# A minibinder interface on 4-coumarate--CoA ligase

Target, 4-coumarate--CoA ligase from Mesangiospermae (possibly a single domain): MEVVREVYKHGSAHGARAAIRADQKSYSLVQLISSALDVHNILCRKHDGKDSSVNGAKGCGARIGIVAKPSPEFVAGIFGTWLSGGVAVPLALSYPEVELLHVMNDSDISMVLSTKEHHGIMESISTKCSTRYSLLPTVESIPPKIDAQEPLSSVVTSSVSSLMAEIDTLKKIKGDDPALILYTSGTTGKPKGVVHTHEGILSQVQILTEAWGYQSEDQFLHCLPLHHVHGLFNALFAPLYSGSVVEFLPKFSVRGVWQRWRESYPNDGSKNDEAITVFTGVPTVYTRLLQGCVDHQHFLPHS

Starting design, an 80-residue minibinder: MYIARLTVVYEDDDGDTAVHEFSAAHFDEDGRLIATSDEFGVVVITVEDGRLVYRDEDGDVVDVVDRVLQVNMFLAPAPA

The predicted pose of the binder on its target:
């Protein structure tokens, strides 16, 4: 089973709703998948006299470097790579250039996709590695209000059927095909790549969903790095698979987390349809939140 | 806001993933995280020397969690 198809199938089972919130905008799974198909077209585009590095019957799919902050563009970049039979390699710009070059050489990256704000740096690094480079397309957001001339349910149903039909025309991806390489600090000091398959990712996502009881009504606040398993599987793919909403807080801050929690549960008891219901983190995040609790306690509805 | 459920996911001494379940949690007026579980009763959860330390109402240590993998907070409106 291919990850994109299963996330789309399970994550869209509860109708058209936001899957991602970022920068006060909302994005549906339909919009993420539509942009993922645009990414697929970029990856499969022929250059003069050359086949696409991603398109082919090669044993291991081409490795595609992804450079983006937590965003709908990051998700569409990952999904577009998977729809193309490629292997996603999230790249952390917090790494020194020498470590980025090591990761790119070790994974044998064929192409780098980045968002606009990283264009200059990543085009330069890609030139040093002799890799192809392109921009990730911008993902279109859900309009702030529904056009009275377009019934919401009709538009959503049509888009879902059209996207599934288009995905069905693509080359089939096997469950044991490589999907993702995540780099971690090794015992020798150089990052080491860990390969995840499509079925391996789906198995982890299903286990996390069952173990933690993620619900389609849940709204996650996401402030974790997307080059680590916890930020990527636990806090992104598993919620998306469950039909939950993931709201990105791209720059973690203690004040930002406490403020978003206060906005979700106002002291006057007013309802917030975008209330955060789940916060998940790793020890370093909780250490900072707990150390800052007294300074930000006035943002909580009760203590 | 109310923390209706809190889970601490950690790696035990055998290298296996384990979980402490808390059925309720909140922050008190001093900023301490107070949590309730069937296993530990009412505890204060603190971060000490990079570890999670559970202390009972008398201040005695009831558990120390060294290898925390993840903490999940499930939020809800305060009870009526």
């Amino acid at each position: 089973m291919e990850v994109v198809r299963e996330v789309y199938k399970h994550g869209s089972a509860h109708g058209a709703r936001a899957a991602i919130r970022a920068d006060q905008k909302s994005y549906s799974l339909v919009q993420l998948i539509s942009s993922a198909l645009d990414v697929h077209n970029i990856l499969c585009r022929k250059h003069d006299g050359k086949d696409s590095s991603v398109n082919g019957a090669k044993g291991c799919g081409a490795r595609i470097g992804i450079v983006a902050k937590p965003s709908p563009e990051f998700v569409a970049g990952i999904f577009g790579t998977w729809l193309s039979g490629g292997v996603a390699v999230p790249l952390a710009l917090s790494y020194p250039e020498v470590e980025l070059l090591h990761v790119m050489n070790d994974s044998d990256i064929s192409m780098v996709l980045s968002t606009k704000e990283h264009h200059g740096i990543m085009e330069s690094i890609s030139t040093k590695c002799s890799t192809r480079y392109s921009l990730l397309p911008t993902v279109e957001s859900i309009p702030p209000k529904i056009d009275a001339q377009e019934p919401l349910s009709s538009v959503v149903t049509s888009s879902v059927s059209s996207l599934m039909a288009e995905i069905d025309t693509l080359k089939k991806i096997k469950g044991d095909d490589p999907a993702l390489i995540l780099y971690t600090s090794g015992t020798t000091g150089k990052p080491k790549g860990v390969v995840h398959t499509h079925e391996g990712i789906l198995s982890q996502v299903q286990i996390l969903t069952e173990a933690w009881g993620y619900q389609s009504e849940d709204q996650f606040l996401h402030c974790l790095p997307l080059h680590h398993v916890h930020g990527l599987f636990n806090a992104l793919f598993a919620p998306l698979y469950s039909g939950s909403v993931v709201e990105f807080l791209p720059k973690f801050s203690v004040r930002g987390v406490w403020q978003r929690w206060r906005e979700s549960y106002p002291n006057d008891g007013s309802k917030n349809d975008e209330a955060i219901t789940v916060f998940t983190g790793v020890p370093t995040v909780y250490t900072r939140l707990l150390q800052g609790c007294v300074d930000h306690q006035h943002f909580l509805p009760h203590s | 806001m109310y923390i209706a459920r809190l889970t601490v996911v950690y790696e035990d001494d055998d290298g296996d993933t384990a979980v402490h379940e808390f059925s309720a949690a909140h922050f008190d007026e001093d900023g301490r995280l107070i949590a309730t579980s069937d296993e530990f009763g009412v505890v204060v959860i603190t971060v000490e020397d990079g570890r999670l330390v559970y202390r009972d109402e008398d201040g005695d240590v009831v558990d120390v969690v060294d290898r925390v993998l993840q903490v999940n907070m499930f939020l809800a409106p305060a009870p009526a």

The site centered on a target strand, V278 to G281, together with helical residues including W212, N234, W261, Y286 and L290, and loop residues including Y214, Y265 and T277. Binder strand 8 paired with this stretch through backbone hydrogen bonds from V71 to G281, M73 to F279 and L75 to T277. Below, residues numbered up to 80 belong to the binder and those above 200 to the target.

All structures and outcomes here were computed, and no affinity was measured. Each variant was made from, and compared with, the best design up to that point, called the template.

## Strand 8 and the chain ends

A78->K was neither favored nor disfavored by the calculation. A78, in the binder's C-terminal loop, had no persistent contact, and the lysine only grazed H302. The alanine was retained.

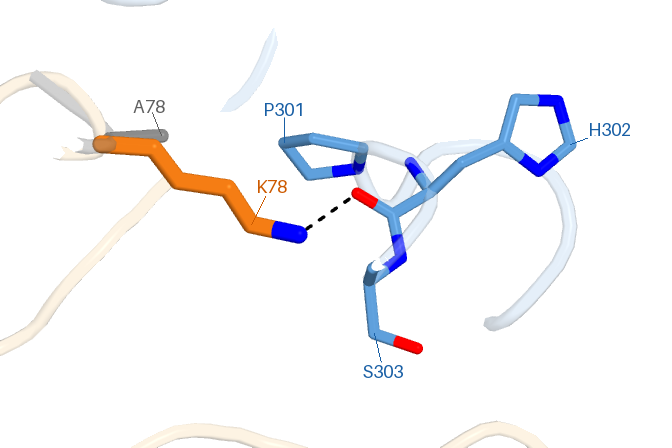
A78->K near target P301, H302 and S303, with the old side chain in gray, the new one in orange and target residues in blue. In every panel, a dashed line is a polar contact in that particular model; the text follows the consensus of the predictions, so the two can differ.

M1->A + V71->F + F74->W also left the ranking essentially unchanged. On strand 8, F71 added packing against F279, G281 and V282, and W74 reached Y214 as well as V278. At the N-terminus, alanine gave up the methionine's contacts with W261 and Y265. Gains and losses may have cancelled, and the template stayed the same.

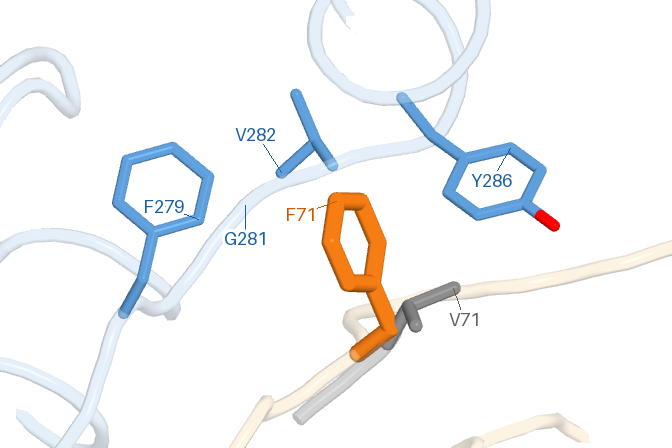
V71->F with target F279, G281, V282 and Y286.

The calculation strongly disfavored V71->L + M73->D + A76->I, all on strand 8. No reliable binding arrangement was predicted, so the new contacts could not be read. M73 had lain against W261 and Y286, an aromatic surface where a short, charged aspartate would be costly to bury. That is a plausible cause, although the mutation was not tested alone.

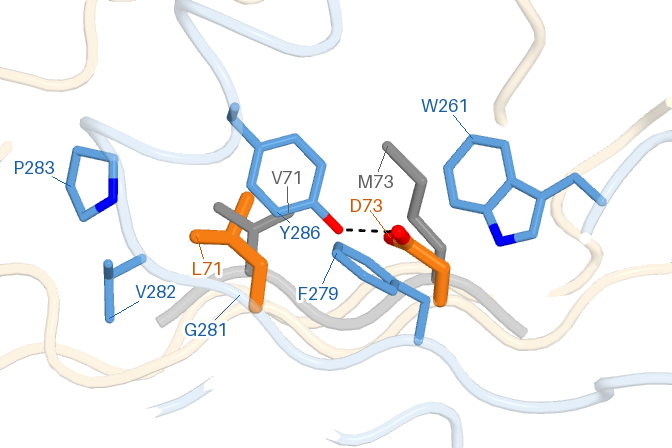
M73->D and V71->L with target W261, F279, G281, V282, P283 and Y286.

N72->Q was strongly favored and became the template. The asparagine, in the middle of strand 8, had hydrogen-bonded only to T280. Glutamine kept that bond, added bonds to Y214 and N234, and packed against V278 and T280. Its extra methylene probably brought the amide within reach of these polar groups while covering more of the target strand. Nearby, Q70 lost its bond to T280 and its packing on N234, while binder T7 settled against W212.

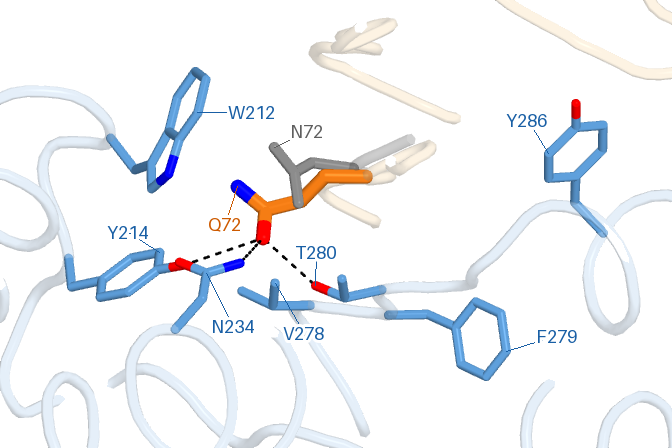
N72->Q with target W212, Y214, N234, V278, F279, T280 and Y286.

Q72->D, at the same position, was heavily disfavored. Aspartate still bonded to Y214 and T280, but lost the bond to N234 and the packing on V278 and T280. It is as short as the original asparagine and carries a negative charge, so both reduced reach and the cost of desolvation may have contributed. Glutamine was kept.

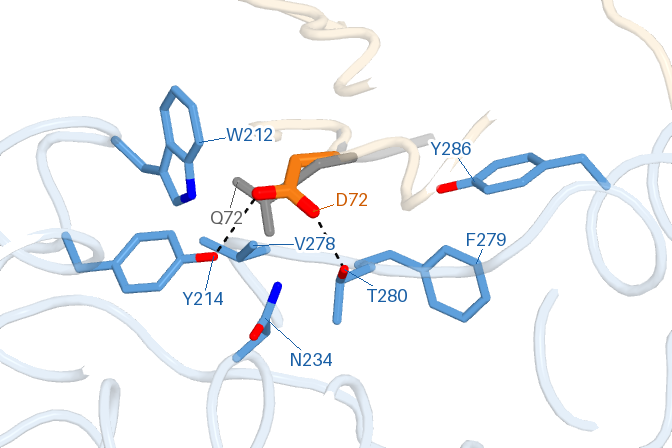
Q72->D with target W212, Y214, N234, V278, F279, T280 and Y286.

## Side chains flanking the strand pair

The calculation was indifferent to R5->Y + F27->W + V68->A. On strand 3, W27 kept the phenylalanine's contacts with W258 and C293 and exchanged L290 and L300 for W261 and F299, suggesting that this hydrophobic patch could take a larger ring. Y5, on strand 1, lost the arginine's hydrogen bond to the W212 backbone, and loop residue 68 moved from Y286 to P283. None of these mutations was adopted.

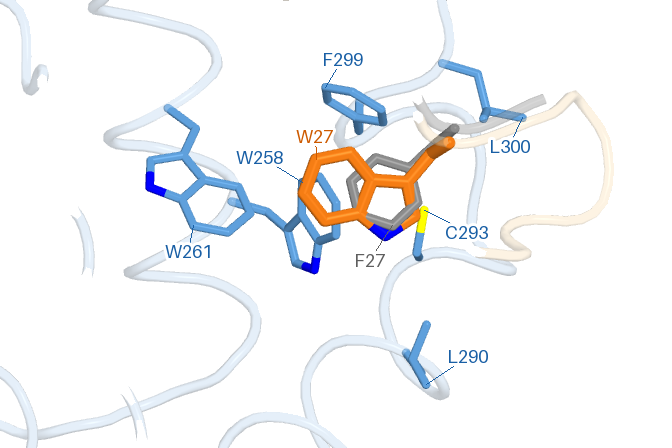
F27->W with target W258, W261, L290, C293, F299 and L300.

T7->V + V68->P + F74->R likewise ranked level with the template, which was retained. V7 rested on W212 as the threonine had, and P68 lay against P283 instead of Y286. R74 replaced aromatic packing on Y214 and V278 with a salt bridge to D218 and a hydrogen bond to the G213 backbone. These polar contacts may have offset the lost packing and the loss of Q72's bonds to N234 and T280.

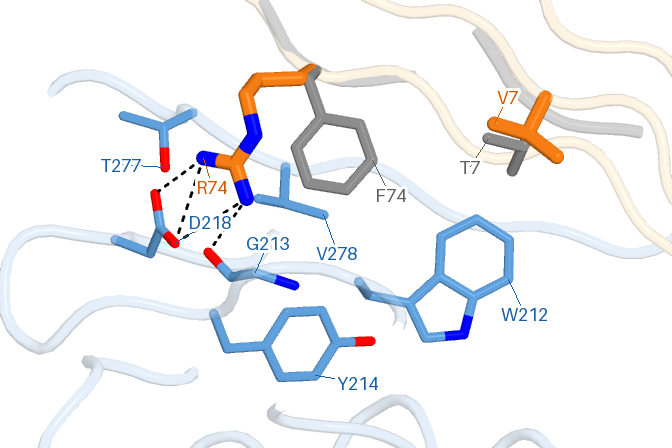
F74->R and T7->V with target W212, G213, Y214, D218, T277 and V278.

E21->F + L52->T + Q72->K made no appreciable difference and was not carried forward. K72 bonded to Y214 and T280, though not N234, and laid its long chain against W212, Y214 and V278. Reach and a polar tip may therefore have mattered more than the N234 bond itself. On strand 6, T52 hydrogen-bonded to Y286 where leucine had packed against it, while F21, on strand 2, found no lasting contact.

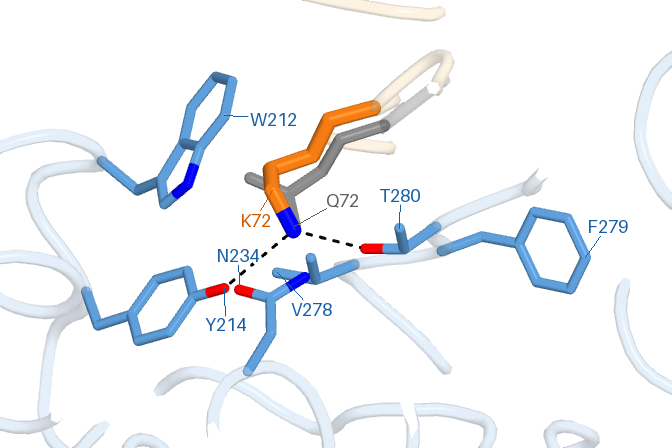
Q72->K with target W212, Y214, N234, V278, F279 and T280.

V68->P + Q70->E + L75->A was strongly disfavored. A75 still paired with T277 and touched W261 and Y265, but offered far less nonpolar surface than leucine and lost its backbone hydrogen bond to Y265. E70 brought a charge against H230 and N234, where glutamine had made only glancing contact, and Q72 lost its bond to N234. P68 again lay on P283. Since proline had appeared in a neutral variant, the strand 8 mutations were the likelier causes.

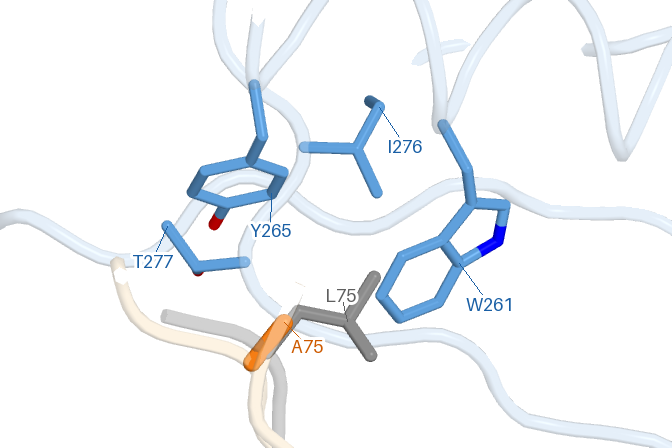
L75->A with target W261, Y265, I276 and T277.

The single mutation V9->F was also sharply disfavored. Both side chains packed against W212 from strand 1, but with phenylalanine, L52 and V68 lost contact with Y286 and Q72 no longer bonded to N234. Other contacts formed, including L69 with H230. The bulkier ring may have shifted the binder on the target, although the contacts alone did not account for so large a drop.

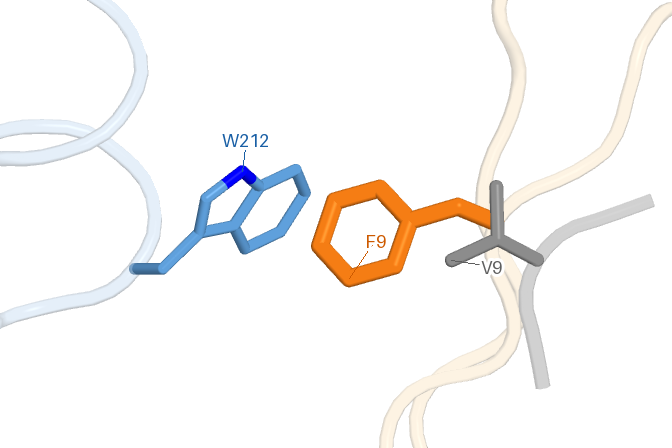
V9->F with target W212.

## Strand 3 and the surface facing Y286

D28->E had no clear effect on the ranking, and aspartate was kept. Either acid on strand 3 merely brushed Q297. M73 gained contact with Y286 as V68 lost it, which suggests that this exchange mattered little by itself.

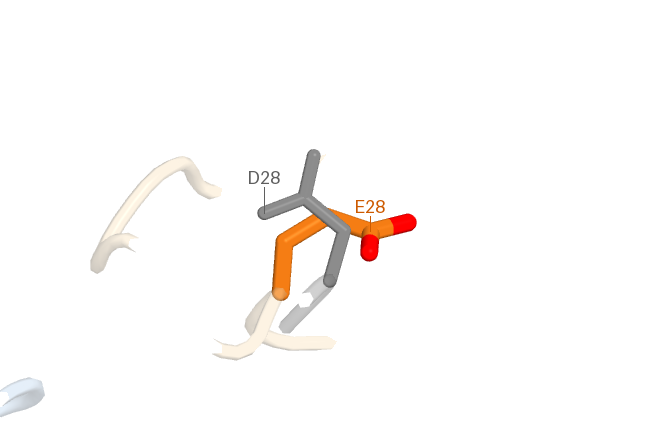
D28->E, with no target residue close enough to be drawn.

The calculation disfavored E29->Q + L33->V + Q72->M. Methionine packed against W212 and T280 but made none of the glutamine's hydrogen bonds, consistent with position 72 needing a polar end as well as length. On strand 4, the shorter V33 also largely withdrew from L290, so the penalty may have been shared. Loop residue 29 kept its backbone bond to Q297.

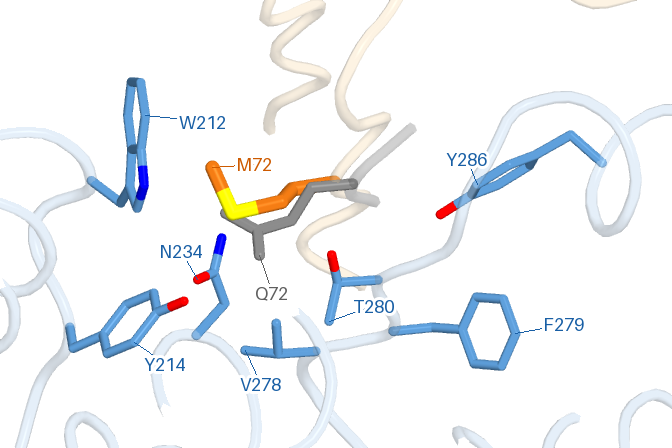
Q72->M with target W212, Y214, N234, V278, F279, T280 and Y286.

L52->Q + M73->E + A76->S was disfavored as well. Q52 lost the leucine's packing on Y286, and residue 76 remained at the fringe of Y265. E73 preserved the backbone pairing with F279 and hydrogen-bonded to Y286, but placed a carboxylate among W261, F279 and Y286. As with aspartate, burying an acid among these rings was probably costly, though here too other mutations came with it.

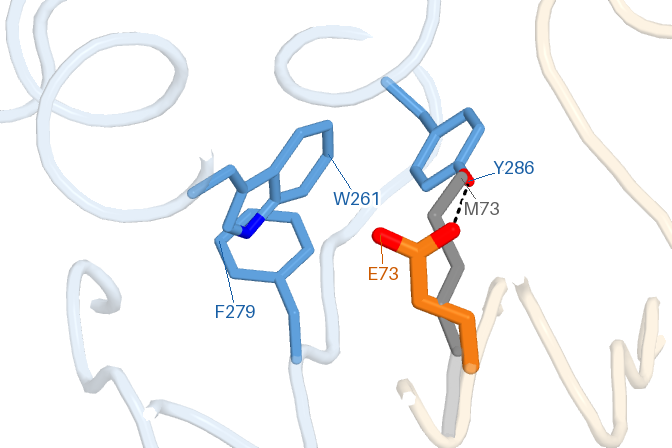
M73->E with target W261, F279 and Y286.

F27->H + E29->I + L75->V fell far below the template in the calculation. The more polar H27 left the W258, L290, C293 and L300 patch, packing on Q291 and G292 and bonding to the backbone of L289 and G292. I29 lost the bond to Q297. V75, like A75, kept its pairing with T277 but lost the backbone bond to Y265, and P77 came away from that tyrosine. Both hydrophobic anchors were disturbed, so neither could be singled out.

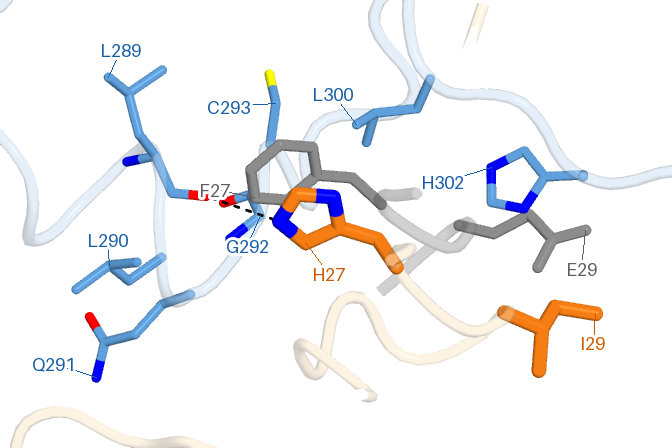
F27->H and E29->I with target L289, L290, Q291, G292, C293, L300 and H302.

## The strand 8 face and the binder's periphery

V44->T + Q70->M + V71->L was favored and became the template. Where Q70 had only skimmed the target, methionine packed against W212, N234 and T280, plausibly because its flexible, nonpolar chain could fit there without needing hydrogen-bond partners. L71 kept the valine's pairing with G281 and packing on Y286, and residue 44, on strand 5, stayed out of contact. The contacts pointed to M70, but no variant isolated it. The result also showed that L71 could be accommodated, despite its presence in the earlier M73->D variant.

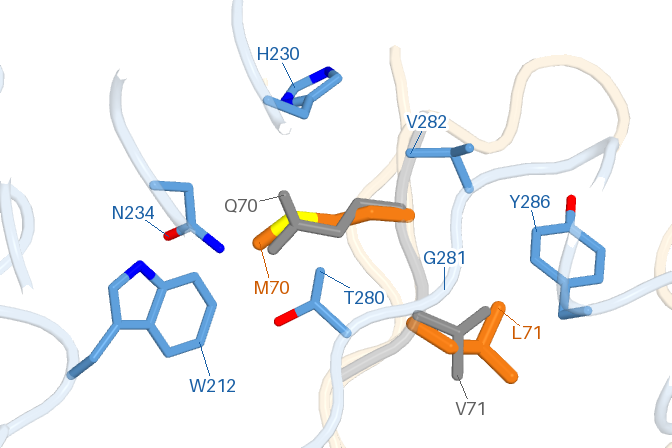
Q70->M and V71->L with target W212, H230, N234, T280, G281, V282 and Y286.

E21->D + L52->I + F74->K was strongly disfavored. K74 formed a salt bridge with D218 but lost the ring's packing on Y214 and V278, and it lacked the bond to G213 that arginine had made. I52 lost contact with Y286, as did V47 and V68, while residue 21 remained clear of the target. The salt bridge apparently could not compensate for the combined losses.

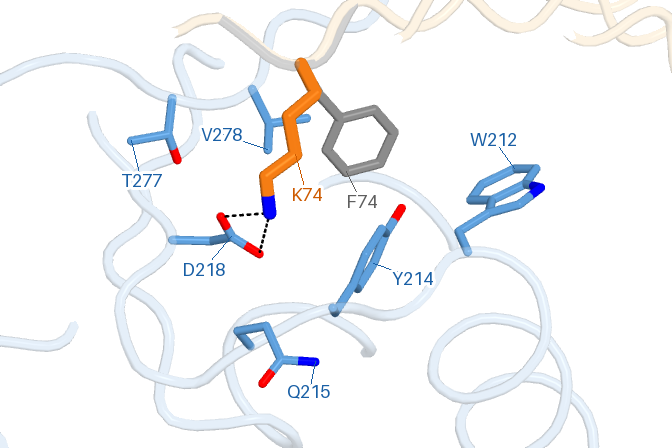
F74->K with target W212, Y214, Q215, D218, T277 and V278.

The calculation favored Y2->F + S23->P + A78->S, and all three mutations were kept. F2, on strand 1, and the loop residues P23 and S78 made no persistent contact with the target, and the only gain was R5 packing against W212. The contacts did not explain the improvement, although proline may have stiffened its loop.

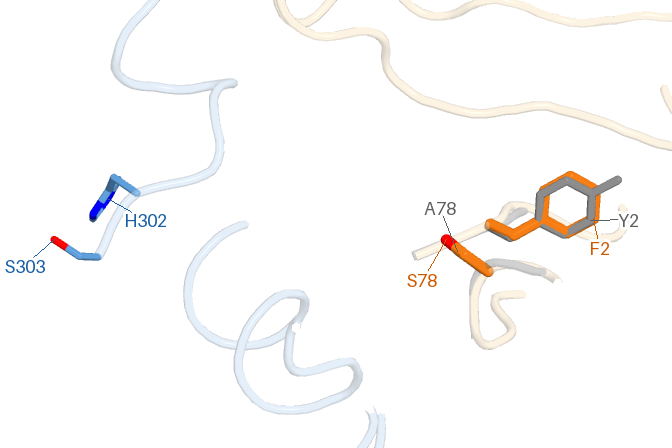
A78->S and Y2->F with target H302 and S303.

## What the target wants from a binder

That last variant was the best design overall. It carried Y2->F + S23->P + V44->T + Q70->M + V71->L + N72->Q + A78->S, ranked far above the starting design and had a confidently predicted interface.

Final sequence: MFIARLTVVYEDDDGDTAVHEFPAAHFDEDGRLIATSDEFGVVTITVEDGRLVYRDEDGDVVDVVDRVLMLQMFLAPSPA

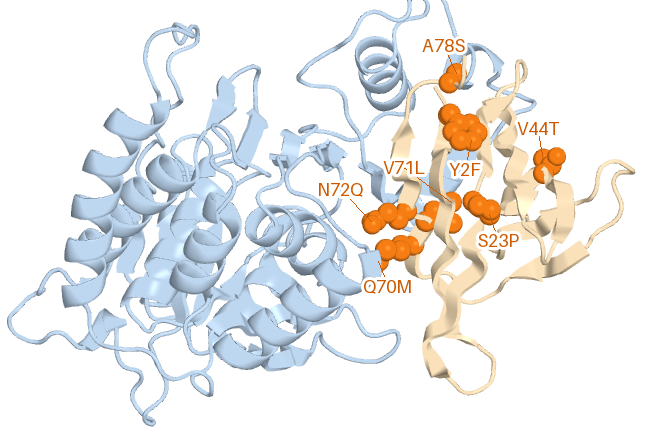
The final complex, with the target in pale blue, the binder in pale orange and side chains that differ from the start as orange spheres.

The predictions favored a binder strand paired with target G281, F279 and T277 through positions 71, 73 and 75. Its side chains at these positions were best kept hydrophobic: leucine or valine at 71 against Y286, methionine at 73 against W261, and leucine at 75 against W261 and Y265. On the strand's other face, position 72 called for a long side chain with a polar tip that reached Y214 and T280. Glutamine there gave the clearest single gain in predicted binding. Methionine suited position 70, and an aromatic ring suited 74, where arginine was also tolerated.

Around this strand, the calculation preferred a small residue at 9 against W212 and accepted a large hydrophobic ring at 27 against W258 and W261. Leucines at 33 and 52 covered L290 and Y286.

The substitutions most clearly to avoid were aspartate at 72 and phenylalanine at 9, each disfavored on its own. Acids at 70 or 73, methionine at 72, lysine at 74, smaller residues at 33 or 75, histidine at 27, and glutamine or isoleucine at 52 all occurred in disfavored variants, but only alongside other mutations, so the case against each was less certain.